Side-chain changes at the interface of a minibinder and a PadR family regulator

The target was a PadR family transcriptional regulator from Pseudomonadota, possibly a single domain of it, with the sequence: MIRARSPSPQTKMLLTALLSRRTVWQHGYDLSEQTGLSSGTLYPILMRLNDRGMLESKWEPSQIVGRPPRKLYRLNTEGVSYAIEHSALENMSSRPLSPGQA

The starting binder, 71 residues long, had the sequence: SQAERDAATVAAFGEQFIALIEAEARSVEDLKRVYKEMLRRIDARGYSPKLRDQVLEILSLVYDEYEKKLQ

This is the structural model for those sequences.
Amino acid sequence: MIRARSPSPQTKMLLTALLSRRTVWQHGYDLSEQTGLSSGTLYPILMRLNDRGMLESKWEPSQIVGRPPRKLYRLNTEGVSYAIEHSALENMSSRPLSPGQA
Amino acid sequence: SQAERDAATVAAFGEQFIALIEAEARSVEDLKRVYKEMLRRIDARGYSPKLRDQVLEILSLVYDEYEKKLQ
């Protein structure tokens, strides 16, 4: 049976961004810039990945009074496996490899 | 489902924040004031800690986006 939880293209873009720097805590804004996804598209994907146990997240306090803290994200072990699995499926399918060339 | 309702709540607060920014914020100082107002609204709702965290998360993302626009 195919494990047909094939993520959307936008989700694949986000997973690739997270995987490319998997040991680095990344800000939501940095992920938005890297993927080209707006906050309205990006946030629901982050939340779903988090709810599925694919992410670690933490708040980074702001140094500037009145400015909100920023949420940081990275893949956990399960998330790395998930991201690799879907990149591998893309590779098998067409071999122009997903954006993971970077 | 609970997750779907929470997601709708989060989206609604994000949209509300954007609308208030567009109506009232012409400077970063205005943006801080509007953000503080959104915090008051969130506190008034008495959301669970998890839902409150999710709402704050989208507000943080929106804030960063609009701060760049106002520089």

The site comprised target helices bearing Y29, S39, Y43 and M47, strands bearing W59, R70, K71 and Y73, and a loop from I64 to P69. The binder laid its third helix across this surface, while its second helix met the loop. All complexes were modelled, and the binding outcomes were predicted from them rather than measured. Each mutant was compared with the parent sequence, meaning the best design at that point.

For the first mutant, E57F/E67R, the prediction was that binding went sharply down. Binder E57 had lain among target Y43, M47 and W59, forming a salt bridge with K71 and a hydrogen bond with Y73, while binder E67 had paired with target R67. The mutant could not be placed reliably, so crowding by the ring and repulsion between the arginines remained conjectures.

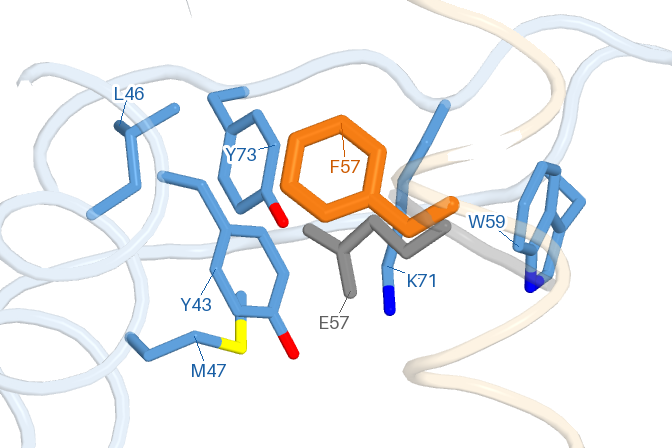
E57F is shown with the old side chain in gray, the new one in orange, and target residues including Y43, W59 and K71 in blue. The close-ups each come from a single predicted structure, whose polar contacts are dashed; the discussion ignores those that don't recur across predictions.

For the K32I/D53L mutant, the computed affinity declined steeply. On the second helix, isoleucine still touched target G66 but lacked the lysine's hydrogen bond to the V65 backbone. On the third, leucine gave up the aspartate's hydrogen bond to target W59 and salt bridge with K71, and binder L56 also left W59. Either loss of polar anchoring could have been responsible.

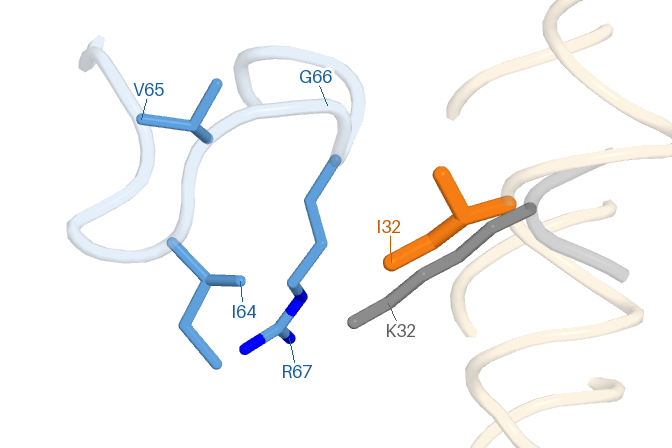
K32I is shown beside target V65, G66 and R67.

As a result of S60E, predicted affinity toward the target was lost. The serine, midway along the third helix, had formed a hydrogen bond to the backbone of target P69. Glutamate lay against target W59, P68 and R70 without that bond, and binder D64 lost its salt bridge with R70. The longer side chain probably disturbed a close fit.

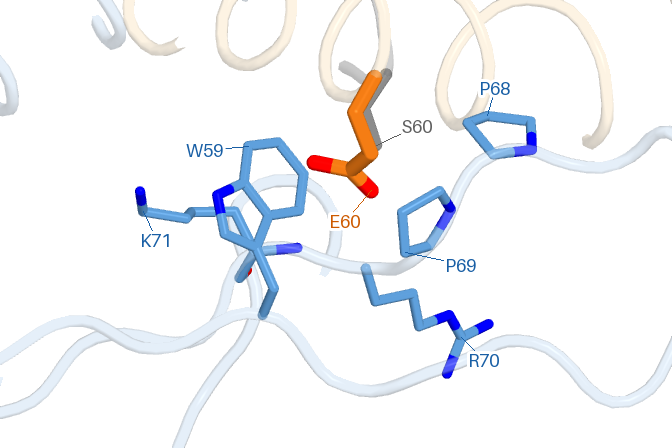
S60E is shown among target W59, P68, P69 and R70.

When Q54K was put into the binder, modelled affinity held. Lysine preserved the backbone hydrogen bond to target Y43 and the contact with M47, and added a salt bridge with D51. The new ion pair may only have repaid the cost of taking its charges out of water. The change was not retained.

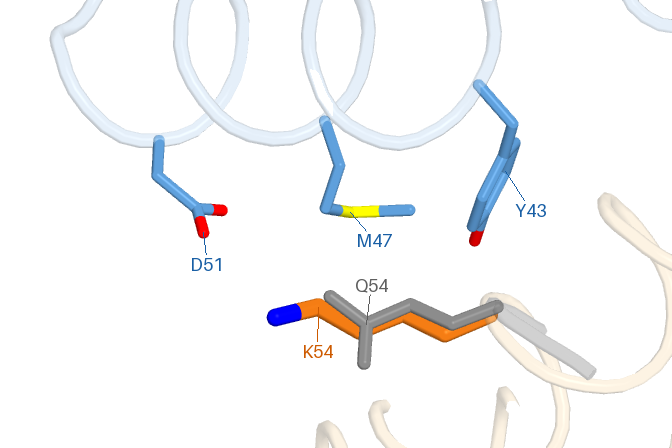
Q54K is shown near target Y43, M47 and D51.

Calculations indicated that L56V/L61F was roughly neutral toward complex formation. Binder position 56 exchanged target W59 for P69, and the ring at 61 reached beyond target G28 to S39 and L42. However, binder D53 lost its salt bridge and S60 its hydrogen bond. New packing plausibly offset these losses, and the parent sequence was kept.

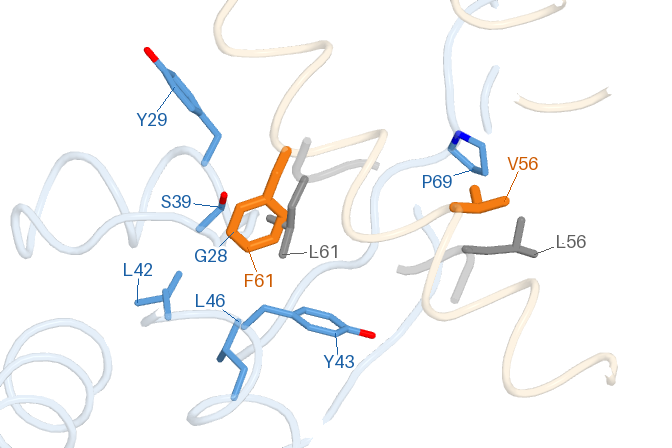
L61F and L56V are shown with target G28, S39, L42 and P69.

After E57N/E67P, the binder was expected to hold the target far more loosely than the parent sequence did. Asparagine kept the hydrogen bond to target Y73 but lost the K71 salt bridge and M47 contact. Proline made no lasting contact, and the binder shifted on the site. Because proline lacks the amide hydrogen needed within a helix, distortion was a plausible cause, although it was not tested alone.

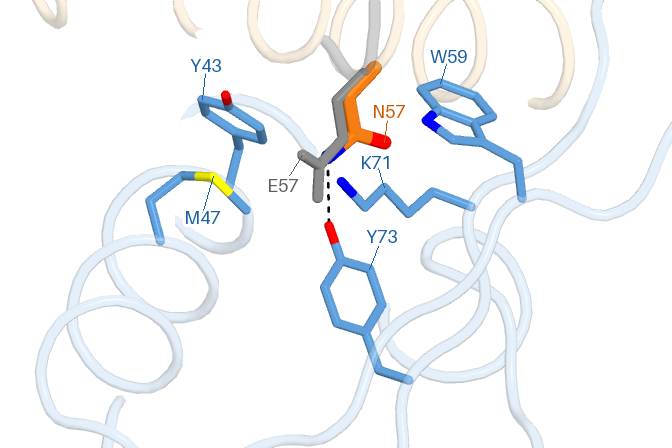
E57N is shown among target Y43, W59, K71 and Y73.

The prediction for D53F was that binding fell greatly. No dependable bound arrangement emerged, but phenylalanine could supply neither the hydrogen bond to target W59 nor the charge that paired with K71. This single change suggested that the aspartate's polar interactions mattered, in agreement with the earlier mutant containing D53L.

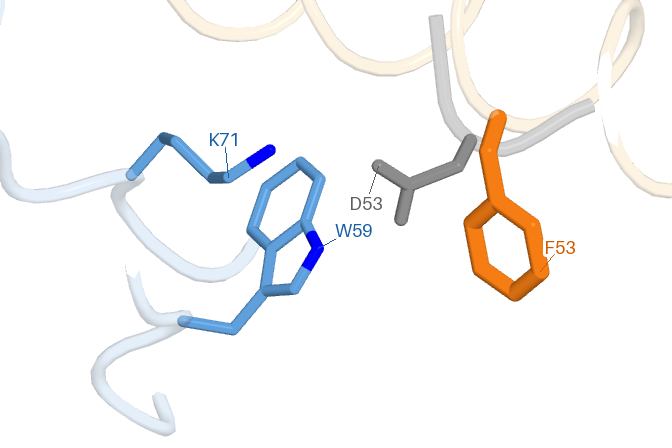
D53F is shown beside target W59 and K71.

For Y35A/Q54Y, the computed affinity declined severely. Alanine removed the second-helix ring that had rested on target P68, while tyrosine added bulk where the glutamine had met target M47. The modelled complex was too uncertain to show which change did more harm.

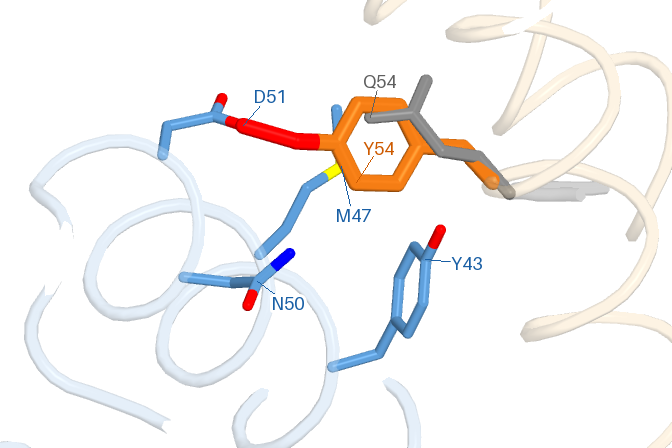
Q54Y is shown near target Y43, M47, N50 and D51.

As a result of S60L, much of the predicted affinity was lost. The binder found no well-defined position on the target. Leucine, like glutamate before it, was larger than serine and had no hydroxyl to offer the target P69 backbone, which pointed to a need for a small polar residue here.

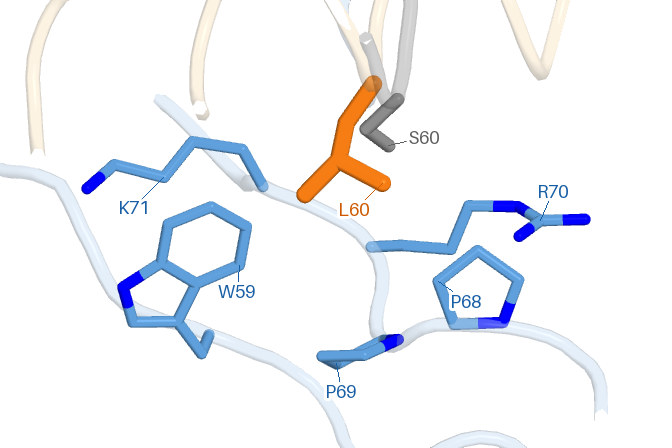
S60L is shown among target W59, P69 and R70.

When I58L/Y63F was introduced, modelled affinity stayed about level. Leucine kept the contact with target Y43 and added S39, and phenylalanine lay against target R67 and P68 as tyrosine had, suggesting that the hydroxyl was dispensable. Binder E65 gained a hydrogen bond to the target S39 backbone, while binder S60 lost its bond to P69. Neither change was carried forward.

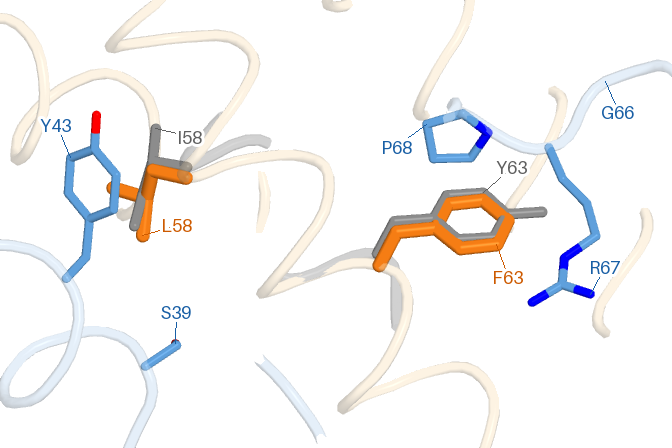
Y63F and I58L are shown with target S39, Y43, R67 and P68.

Calculations indicated that Y35F/D53K strongly disfavored complex formation. Phenylalanine preserved the contact with target P68. Lysine still touched target W59, but forfeited the hydrogen bond and put a positive charge in place of target K71's acidic partner. Given the other replacements of binder D53, the charge reversal seemed the likelier cause, though this pair did not isolate it.

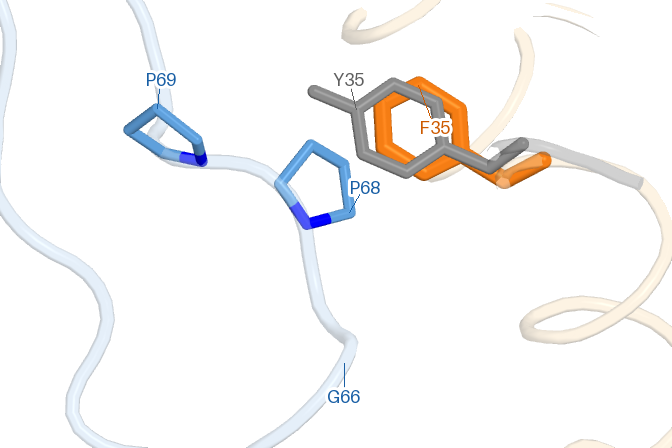
Y35F is shown beside target G66, P68 and P69.

After Y35V/E67Y, the binder was expected to grip the target much more weakly than the parent sequence did. Both changes removed partners of the target loop, namely the ring against P68 and the carboxylate paired with R67. Without a credible model of the complex, a loosened hold on that loop could only be inferred.

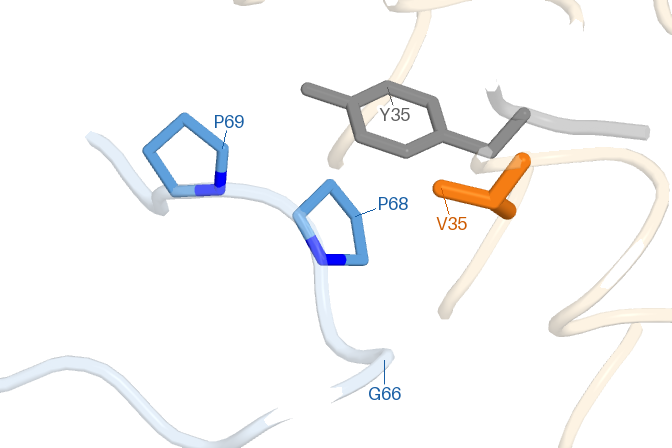
Y35V is shown near target G66, P68 and P69.

The prediction for E57A was that binding went up substantially. Alanine remained against target Y43, W59 and K71, although the salt bridge, the Y73 hydrogen bond and the M47 contact were gone. The contacts alone did not explain the gain. Possibly, confining a long, charged side chain there had cost more than its bonds returned. This mutant became the parent sequence.

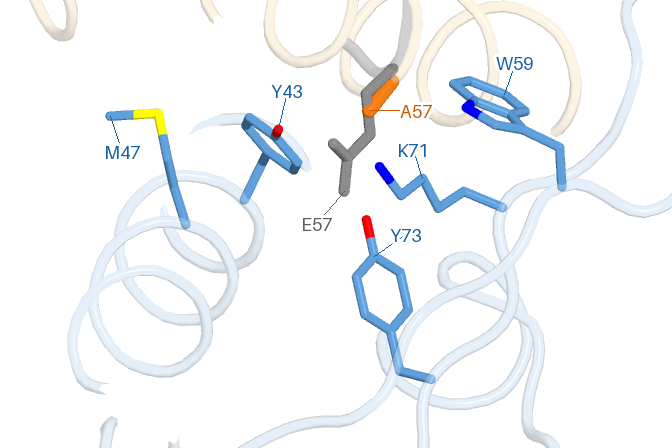
E57A is shown among target Y43, W59, K71 and Y73.

For A57L, the computed affinity declined far below that of the new parent sequence. Leucine regained target M47, but binder Q54 and S60 lost their hydrogen bonds to target Y43 and P69, and binder L61 parted from target Y29. The larger residue appeared to prop the helix away, implying that small size mattered more here than hydrophobicity.

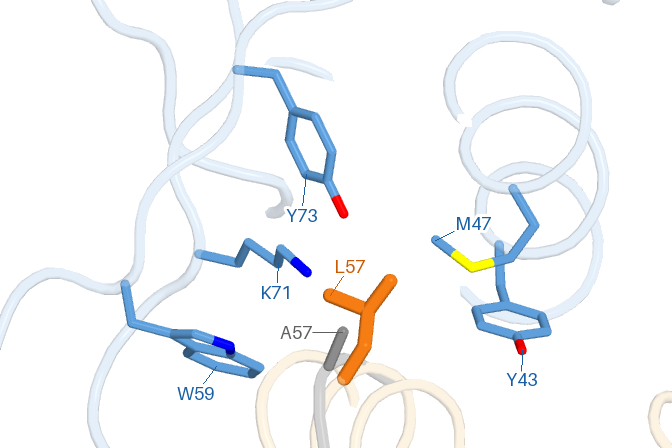
A57L is shown among target Y43, M47, W59 and K71.

As a result of Y35V/S60W, predicted affinity was heavily reduced. The changes removed the ring on target P68 and the hydroxyl bonded to P69, and no trustworthy arrangement was obtained. The result agreed with earlier mutants that shrank binder position 35 or enlarged 60, without separating the effects.

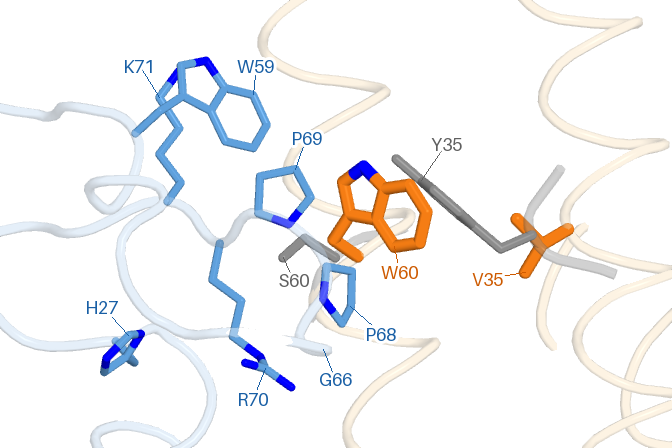
S60W and Y35V are shown with target W59, P68, P69 and R70.

When G46D/A57E was put into the binder, modelled affinity fell sharply. Binder position 46, in a loop, stayed out of steady contact with the target. The restored glutamate bonded to target Y73 again but did not recover its salt bridge, and binder L61 and D64 withdrew from target Y29. Reversal of E57A probably accounted for the fall, although an indirect effect of G46D was not excluded.

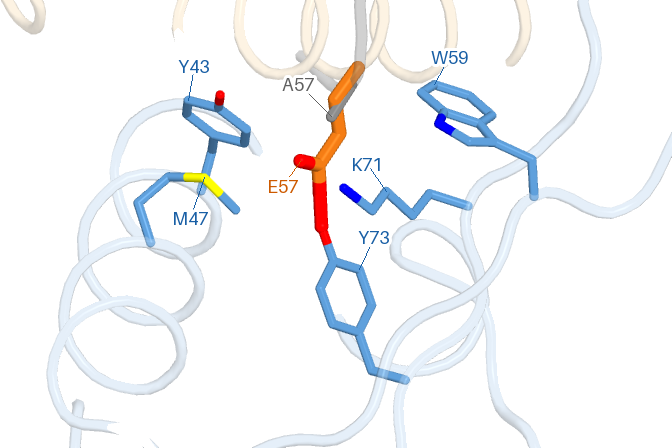
A57E is shown among target Y43, W59, K71 and Y73.

Calculations indicated that E65T disfavored complex formation. Threonine, late in the third helix, still touched target Y29 but lacked the glutamate's hydrogen bond to S39. It was presumably too short to span the gap, and its branched side chain may also have suited the helix less well.

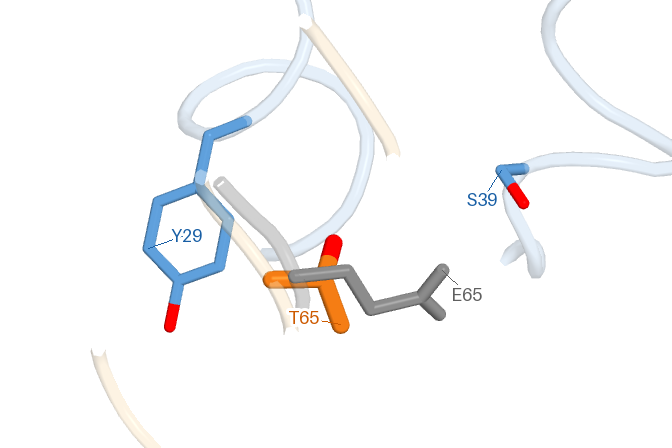
E65T is shown beside target Y29 and S39.

After I58F/L59Y, the binder was expected to hold the target more tightly than the parent sequence did. Isoleucine had touched only target Y43, whereas phenylalanine also covered S39 and G40, where glycine's lack of a side chain plausibly left room for a ring. Binder Q54 gained a hydrogen bond to target D51, binder E65 one to the S39 backbone, and binder L61 reached Y43. Position 59 made no persistent target contact before or after, so F58 seemed the more direct contributor, but the changes were tested only together. Both were retained.

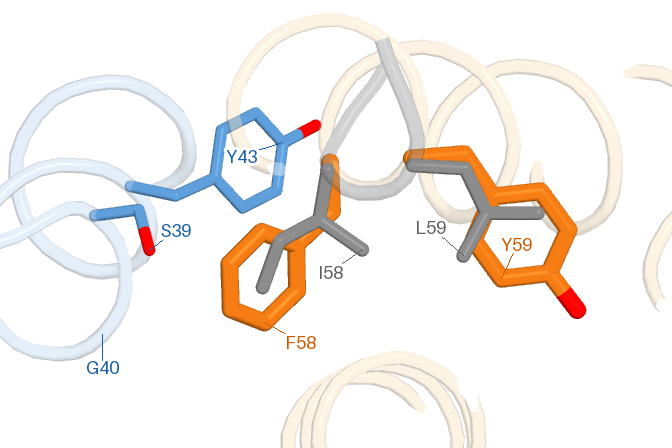
I58F and L59Y are shown with target S39, G40 and Y43.

The best design overall carried E57A/I58F/L59Y, had a confidently modelled interface, and was predicted to bind far better than the starting binder. Its sequence was: SQAERDAATVAAFGEQFIALIEAEARSVEDLKRVYKEMLRRIDARGYSPKLRDQVLAFYSLVYDEYEKKLQ

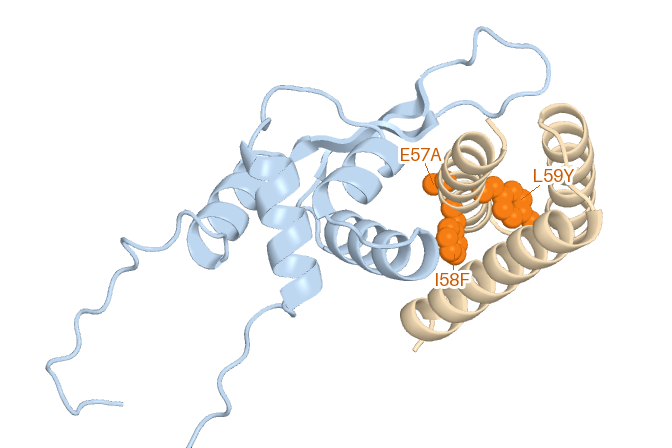
The final complex is shown with the target in pale blue, the binder in pale orange, and the side chains changed by E57A/I58F/L59Y as orange spheres.

Taken together, the predictions favored a binder whose third helix sat close against the target, with a small residue, alanine, at 57 facing target Y43, W59 and K71. Around it they favored aspartate at 53 for target W59 and K71, serine at 60 by the target P69 backbone, and glutamate at 65 for target S39. Support for phenylalanine at 58 over target G40 and Y43 (alongside tyrosine at 59), an aromatic ring at 35 on target P68, and glutamate at 67 opposite target R67 came only from paired changes. Lysine at binder position 54 was tolerated without benefit, as were the pairs containing phenylalanine at 61 or 63. The predictions argued against larger residues at 57 or 60, hydrophobic or positive residues at 53, shortening of 65 to threonine and, less certainly, proline within the binding helix.